Mutations in a minibinder against a bacterial DUF6572 protein

The target is a bacterial DUF6572 domain-containing protein.

Target sequence: MSLDNTRIIDAVGIEAATGCTVLTITDHWDWEDEHTHLLALQEKLNSYFEFVESGQLAETRPGVSKGRVRINVVSRFPMPSVGRDLISKASDVARQIDIEVTTEHYAGSAPLQ

Starting binder sequence: NEEILMEYIIRVRWDEEKGKFNEGDLSTVEILAEALLSKGYKLPVEMYEDKEKGEYYIKIDVLPQ

Predicted structure:
């Protein structure tokens, strides 16, 4: 779950229009402890890279290993500059292995607060 | 009759000792669903079991508004 467990894939999706596999990281942490947050996010991104490169994704969805893979980070709280820097560096690394990294932020719906 | 834009699969682990699903896994479902609902999508949700593996999954289909 989320950044509490950096060794699991939170969600696996398929984008219908593109056939792209989307691996989602959910990030529900606030940024009061930036250091811990960055370490957890880095570790989770590395775990996702390993999931794809080791062949585990292909084993789970055999046909999808030939298509595009995107990692999407869905954040509950706005990402500070240090977080955006981490994502940018991770995106540069991911491109070398044909993985796209994207982020999105959601403002939160009323009832969860 | 509606076109599915995206389909997500989330594994939700059953905790035998506590007699409930893992709260973290359910929180992942809630976080993703909230993000998608904030964009205005319709989100039919289904839970299913892979009996061979003894694993539970939640499927979220993303439909246009």
């Amino acid at each position: 779950m989320s950044l509490d467990n950096t060794r699991i894939i939170d969600a696996v999706g398929i984008e219908a229009a593109t056939g792209c596999t989307v691996l989602t990281i959910t990030d529900h942490w606030d940024w009061e402890d930036e250091h811990t947050h960055l370490l957890a996010l880095q570790e989770k991104l590395n775990s996702y890279f390993e999931f794809v490169e080791s062949g585990q994704l292909a084993e789970t969805r055999p046909g999808v290993s030939k298509g595009r893979v995107r990692i999407n980070v869905v954040s509950r709280f706005p990402m500070p500059s240090v977080g955006r820097d981490l994502i940018s560096k991770a995106s540069d690394v991911a491109r070398q292995i044909d993985i796209e990294v994207t982020t999105e932020h959601y403002a939160g719906s009323a009832p969860l607060q | 009759n509606e076109e599915i834009l995206m389909e997500y699969i989330i594994r939700v682990r059953w905790d035998e000792e506590k007699g409930k699903f893992n709260e973290g896994d359910l929180s992942t479902v809630e976080i993703l669903a909230e993000a998608l609902l904030s964009k205005g999508y319709k989100l039919p949700v289904e839970m299913y079991e892979d009996k061979e593996k003894g694993e539970y999954y939640i499927k979220i289909d993303v439909l246009p508004q």

All structures and effects on binding described here are computed, and are best read as plausible estimates rather than measurements.

1. The predicted effect of binder mutations E7->A and I31->E, judged against the starting sequence, is a large reduction in binding. Position 7, in the first strand, keeps its backbone hydrogen bond to target I14. In the first helix, I31 rests against target T26, H28 and Y106, whereas E31 reaches only H28. A charge in place of this hydrophobic contact is the likelier cause, although the mutations are not separated. The starting sequence remains the parent.

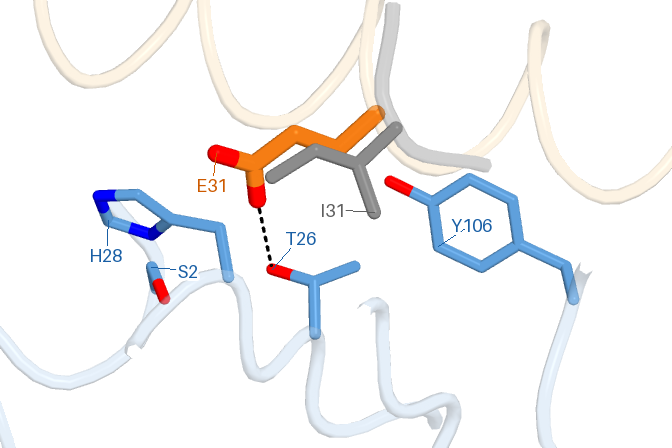
I31->E with target S2, T26, H28 and Y106, showing the old side chain in gray, the new in orange and target residues in blue. Here and below, any dashes link polar atoms that lie close in one sampled model; the discussion ignores those that don't recur across predictions.

2. With E30->I and I31->D in place, predicted binding falls far below that of the parent sequence. In the parent helix, E30 has no stable target contact, while I31 sits in the interface; neither replacement can be placed reliably. The result fits a poor tolerance for acidic residues at position 31, but E30->I may contribute. Both mutations are dropped.

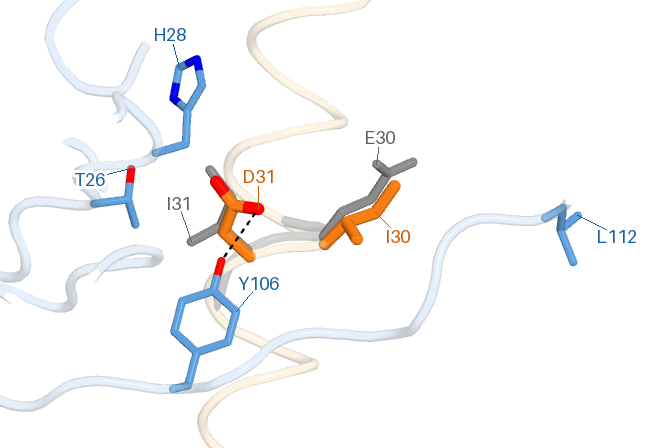
I31->D and E30->I with target T26, H28, Y106 and L112.

3. The R11->D mutant looks like an improvement in predicted binding. R11, in the binder's first strand, has no lasting partner on the target, whereas D11 forms a salt bridge with target R61. Reversing the charge probably turns an unfavorable neighbor into an attractive one. R11->D joins the parent sequence.

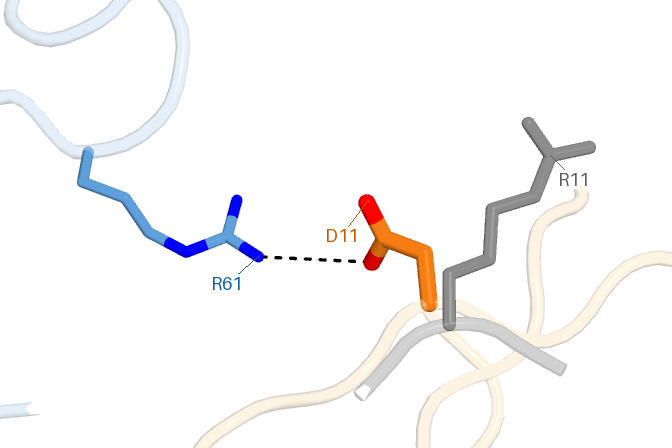
R11->D with target R61.

4. Given S27->L, the design is expected to surpass the parent sequence in binding the target. The small, polar serine in the first helix makes no consistent contact, but leucine lies against target H28. Its longer nonpolar side chain plausibly covers more of the histidine ring. S27->L is carried forward.

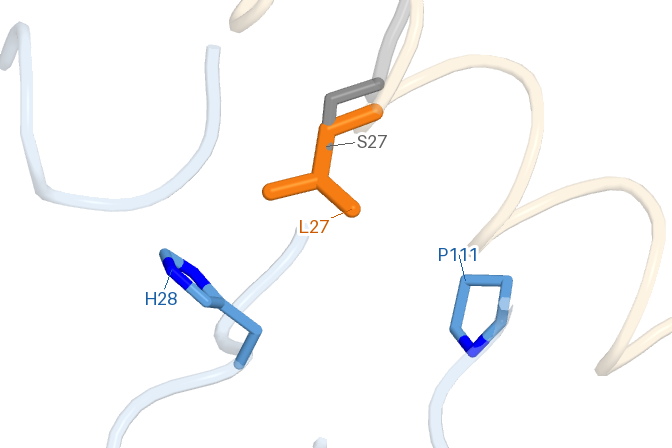
S27->L with target H28 and P111.

5. The computed effect of E7->Q and W14->Y on binding is neutral. Q7 preserves the main-chain hydrogen bond to target I14, which needs no particular side chain, and neither aromatic residue at binder loop position 14 engages the target steadily. The parent sequence is unchanged.

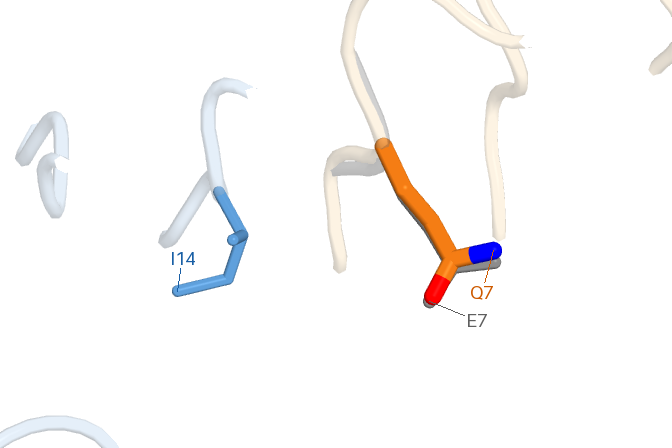
E7->Q with target I14.

6. With E7->R in place, modelled binding stays level. The backbone bond to target I14 survives the charge reversal, suggesting that charge matters little at this strand position. The mutation is not kept.

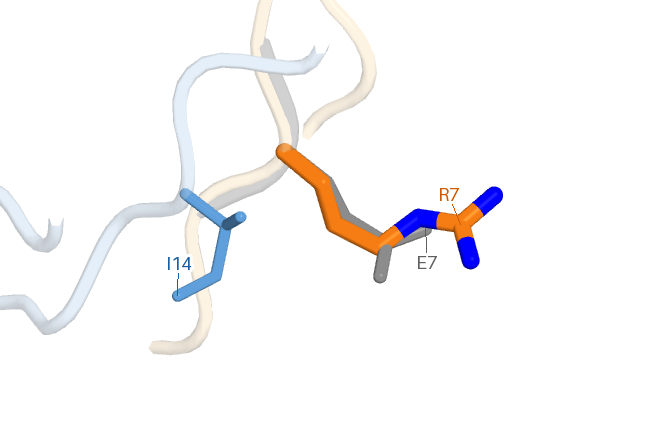
E7->R with target I14.

7. The Y8->F mutant looks equivalent to the parent sequence in predicted binding. Without its hydroxyl, this strand residue still touches target G13 and also meets V22, while binder M6 loses contact with target G13 and I14. The gain and losses may cancel. Y8 stays.

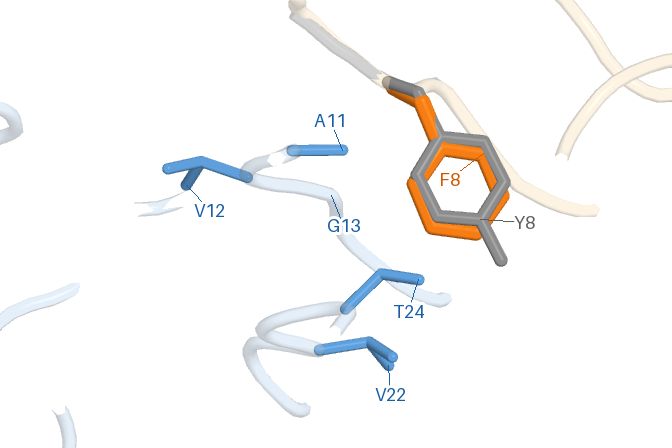
Y8->F with target A11, V12, G13, V22 and T24.

8. Given E7->P, the design is expected to fall far short of the parent sequence in binding. A backbone hydrogen bond to target I14 is still modelled, so the contacts do not explain the loss. Proline lacks an amide hydrogen and restricts the backbone, which may disturb strand pairing in a way that glutamine and arginine do not. The mutation is discarded.

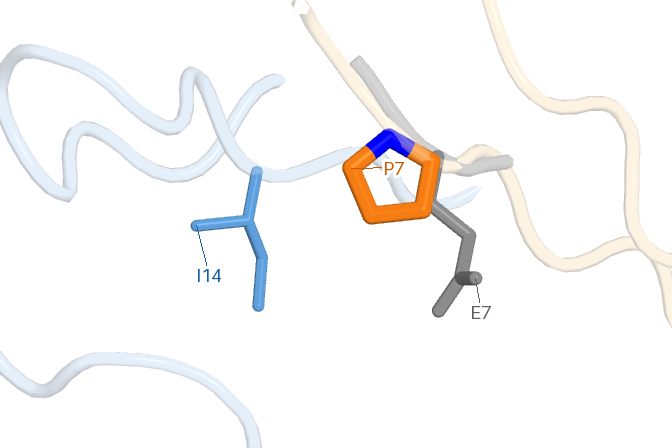
E7->P with target I14.

9. The effect of E30->D on binding is predicted to be neutral. The mutation shortens an acidic side chain in the first helix, and neither form holds a contact with the target. The parent sequence retains E30.

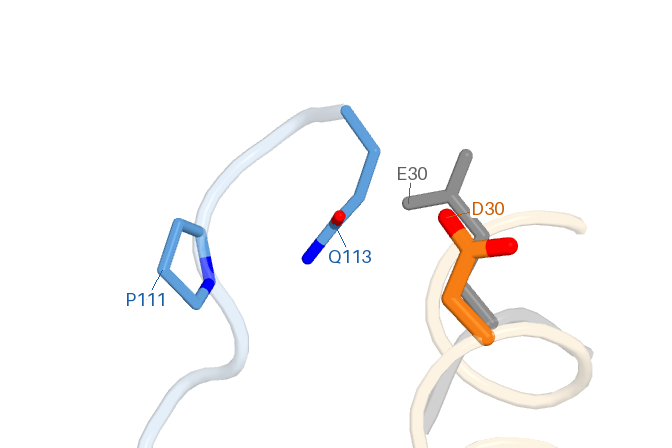
E30->D with target P111 and Q113.

10. With I9->K and I10->L in place, computed binding falls. Both strand positions keep their partners: residue 9 bonds through its backbone to target V12, and residue 10 sits against target A11. The contacts thus give no explanation, though each mutation removes a beta-branched residue of the kind strands favor. Neither is adopted.

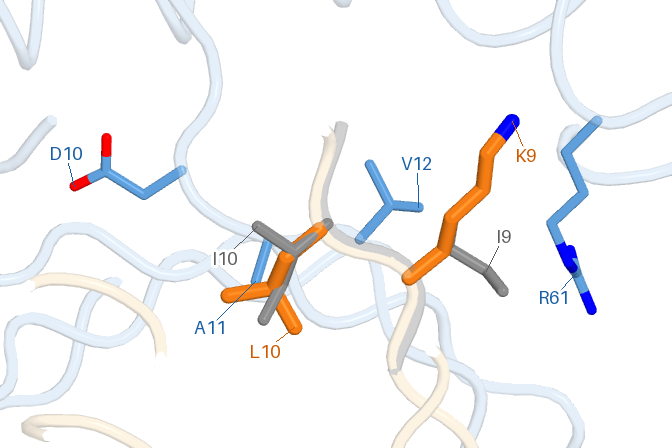
I9->K and I10->L with target D10, A11, V12 and R61.

11. The double mutant T28->V, L32->M looks like a step forward in predicted binding. In the first helix, T28 contacts target M1 and D10, and V28 keeps only D10. L32 merely grazes target A11 and T24, whereas M32 settles against both and reaches T26. The longer, flexible methionine may fill this space better, but neither mutation is tested alone. Both enter the parent sequence.

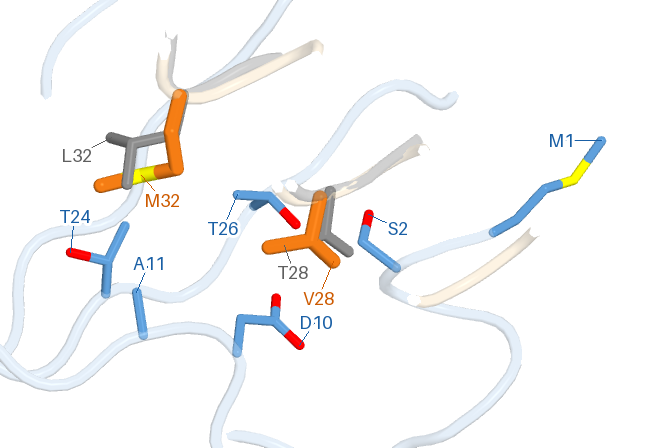
T28->V and L32->M with target M1, S2, D10, A11, T24 and T26.

12. Given E7->R and Y8->F, the design is expected to match the new parent sequence in binding. R7 maintains the backbone bond to target I14, and F8 adds target V22 to its contact with G13, while binder M6 loses target I14. Mutations that were neutral separately appear to gain nothing from being combined, and neither is retained.

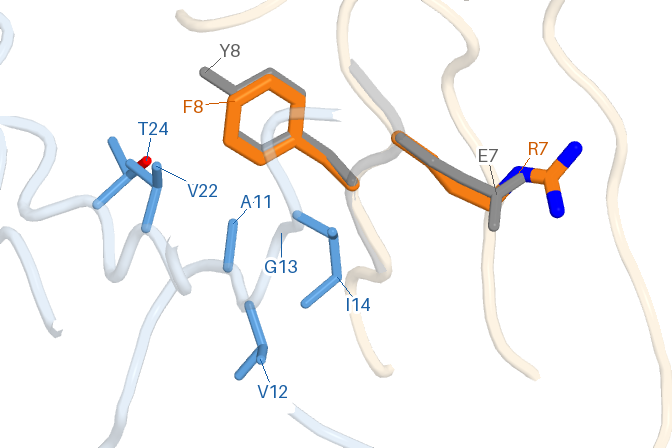
Y8->F and E7->R with target A11, V12, G13, I14, V22 and T24.

13. The modelled effect of I9->L on binding, judged against the parent sequence, is neutral. Leucine makes the same main-chain hydrogen bond to target V12, so beta branching seems dispensable at this strand position. I9 remains.

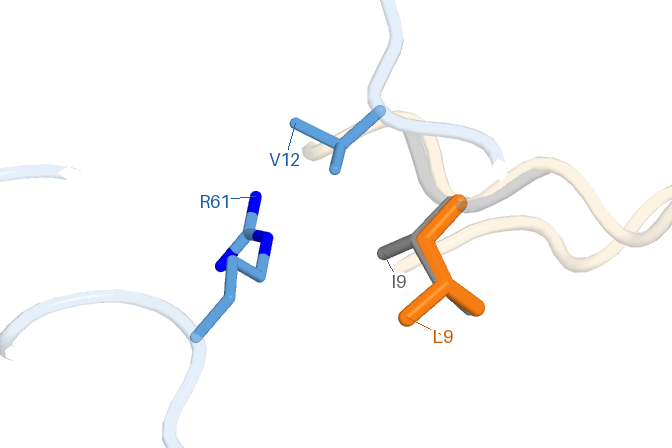
I9->L with target V12 and R61.

14. With I10->L alone in place, predicted binding falls. Either residue touches target A11, so the contacts leave the loss unexplained; isoleucine may fit more closely or support the strand better. This mutation could account for the decline in design 10, although that does not show I9->K to be harmless. The parent sequence keeps I10.

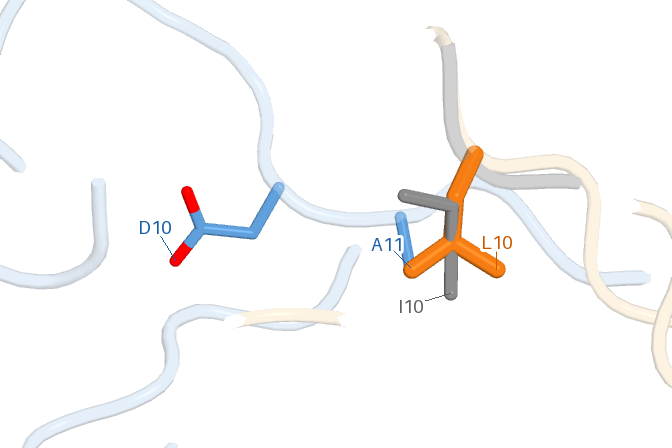
I10->L with target D10 and A11.

15. The I4->V mutant looks about level with the parent sequence in computed binding. Both side chains at this loop position only brush target A16, so trimming a carbon presumably costs little. The mutation is not carried forward.

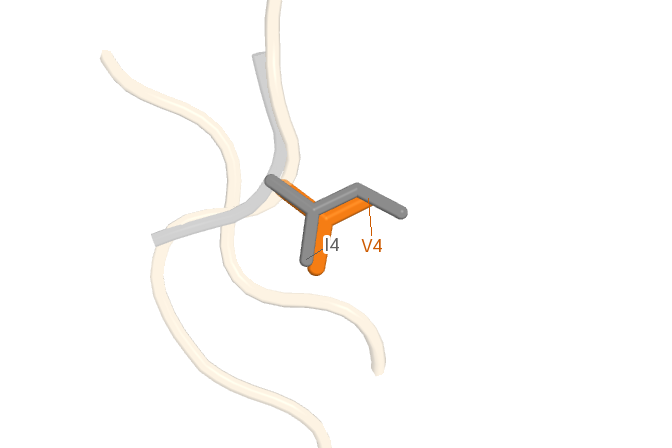
I4->V, with no target residue near enough to be drawn.

16. Given I4->V together with E7->R, the design is expected to equal the parent sequence in binding. The loop's glancing contact with target A16 and the strand's backbone bond to target I14 both persist, as with the single mutations. The parent sequence stands.

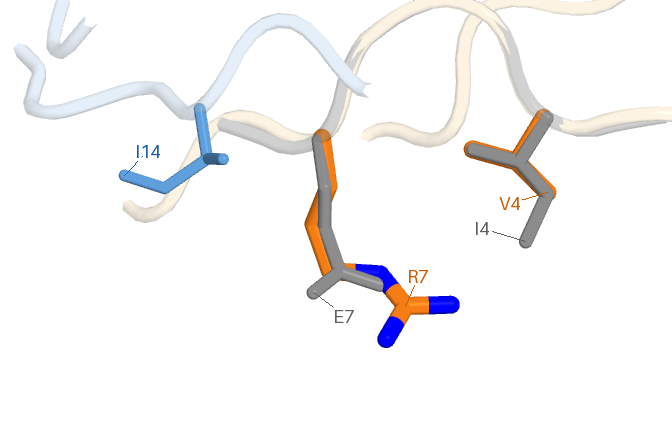
E7->R and I4->V with target I14.

17. The predicted effect of E3->P on binding is neutral. Binder position 3 lies in a loop and has no sustained target contact before or after. Proline is probably tolerated here, unlike at position 7, because it falls outside the paired strand. E3 is retained.

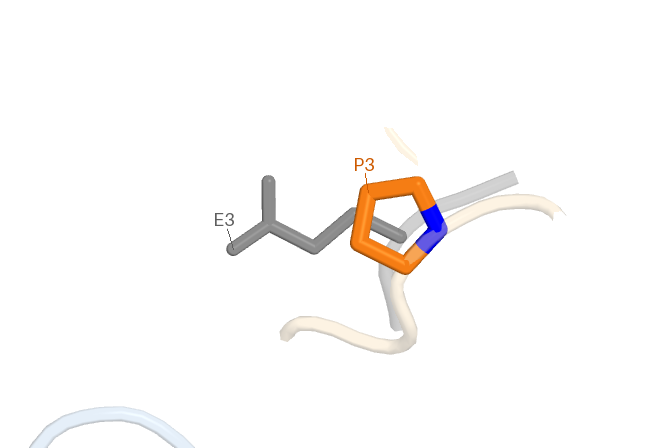
E3->P, with no target residue close enough to show.

The best design overall is design 11, which carries R11->D, S27->L, T28->V and L32->M. It is predicted to bind far better than the starting sequence, and its interface is modelled with confidence.

Final sequence: NEEILMEYIIDVRWDEEKGKFNEGDLLVVEIMAEALLSKGYKLPVEMYEDKEKGEYYIKIDVLPQ

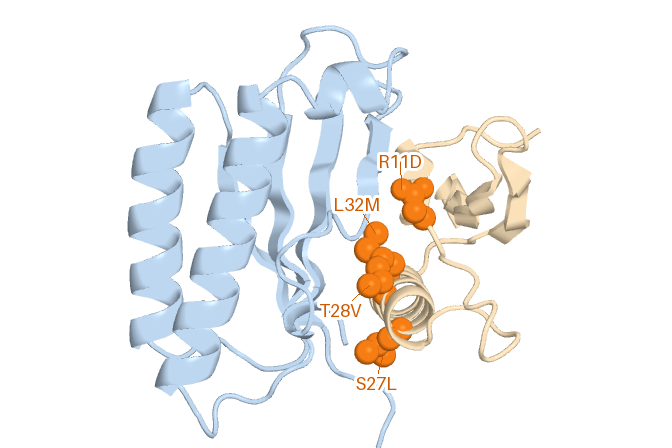
The final complex, with the target in pale blue, the binder in pale orange and side chains that differ from the start as orange spheres.

The predictions favor a binder that pairs a strand with the target and lays a helix against the adjoining surface. Binder L5, E7 and I9 make backbone hydrogen bonds to target A16, I14 and V12, respectively. Position 7 accepts glutamate, glutamine or arginine, and position 9 isoleucine or leucine. The alternating positions supply largely nonpolar contacts: M6 with target I14, E15 and V22, tyrosine or phenylalanine at 8 with target G13, and isoleucine at 10 with target A11. Aspartate is preferred to arginine at 11, although its salt bridge to target R61 is not among the final model's contacts.

On the helix, the favored set is mostly hydrophobic: L27 against target H28, I31 against target T26, H28 and Y106, and the V28 and M32 pair over target D10, A11, T24 and T26. Binder E34 and A35 also meet target Y106, E34 bonds to the backbone of target S109, and binder K39 forms a salt bridge with target E104, though these positions are never varied. The predictions argue against proline at strand position 7, leucine at 10 and, on the evidence of double mutants only, an acidic residue at 31.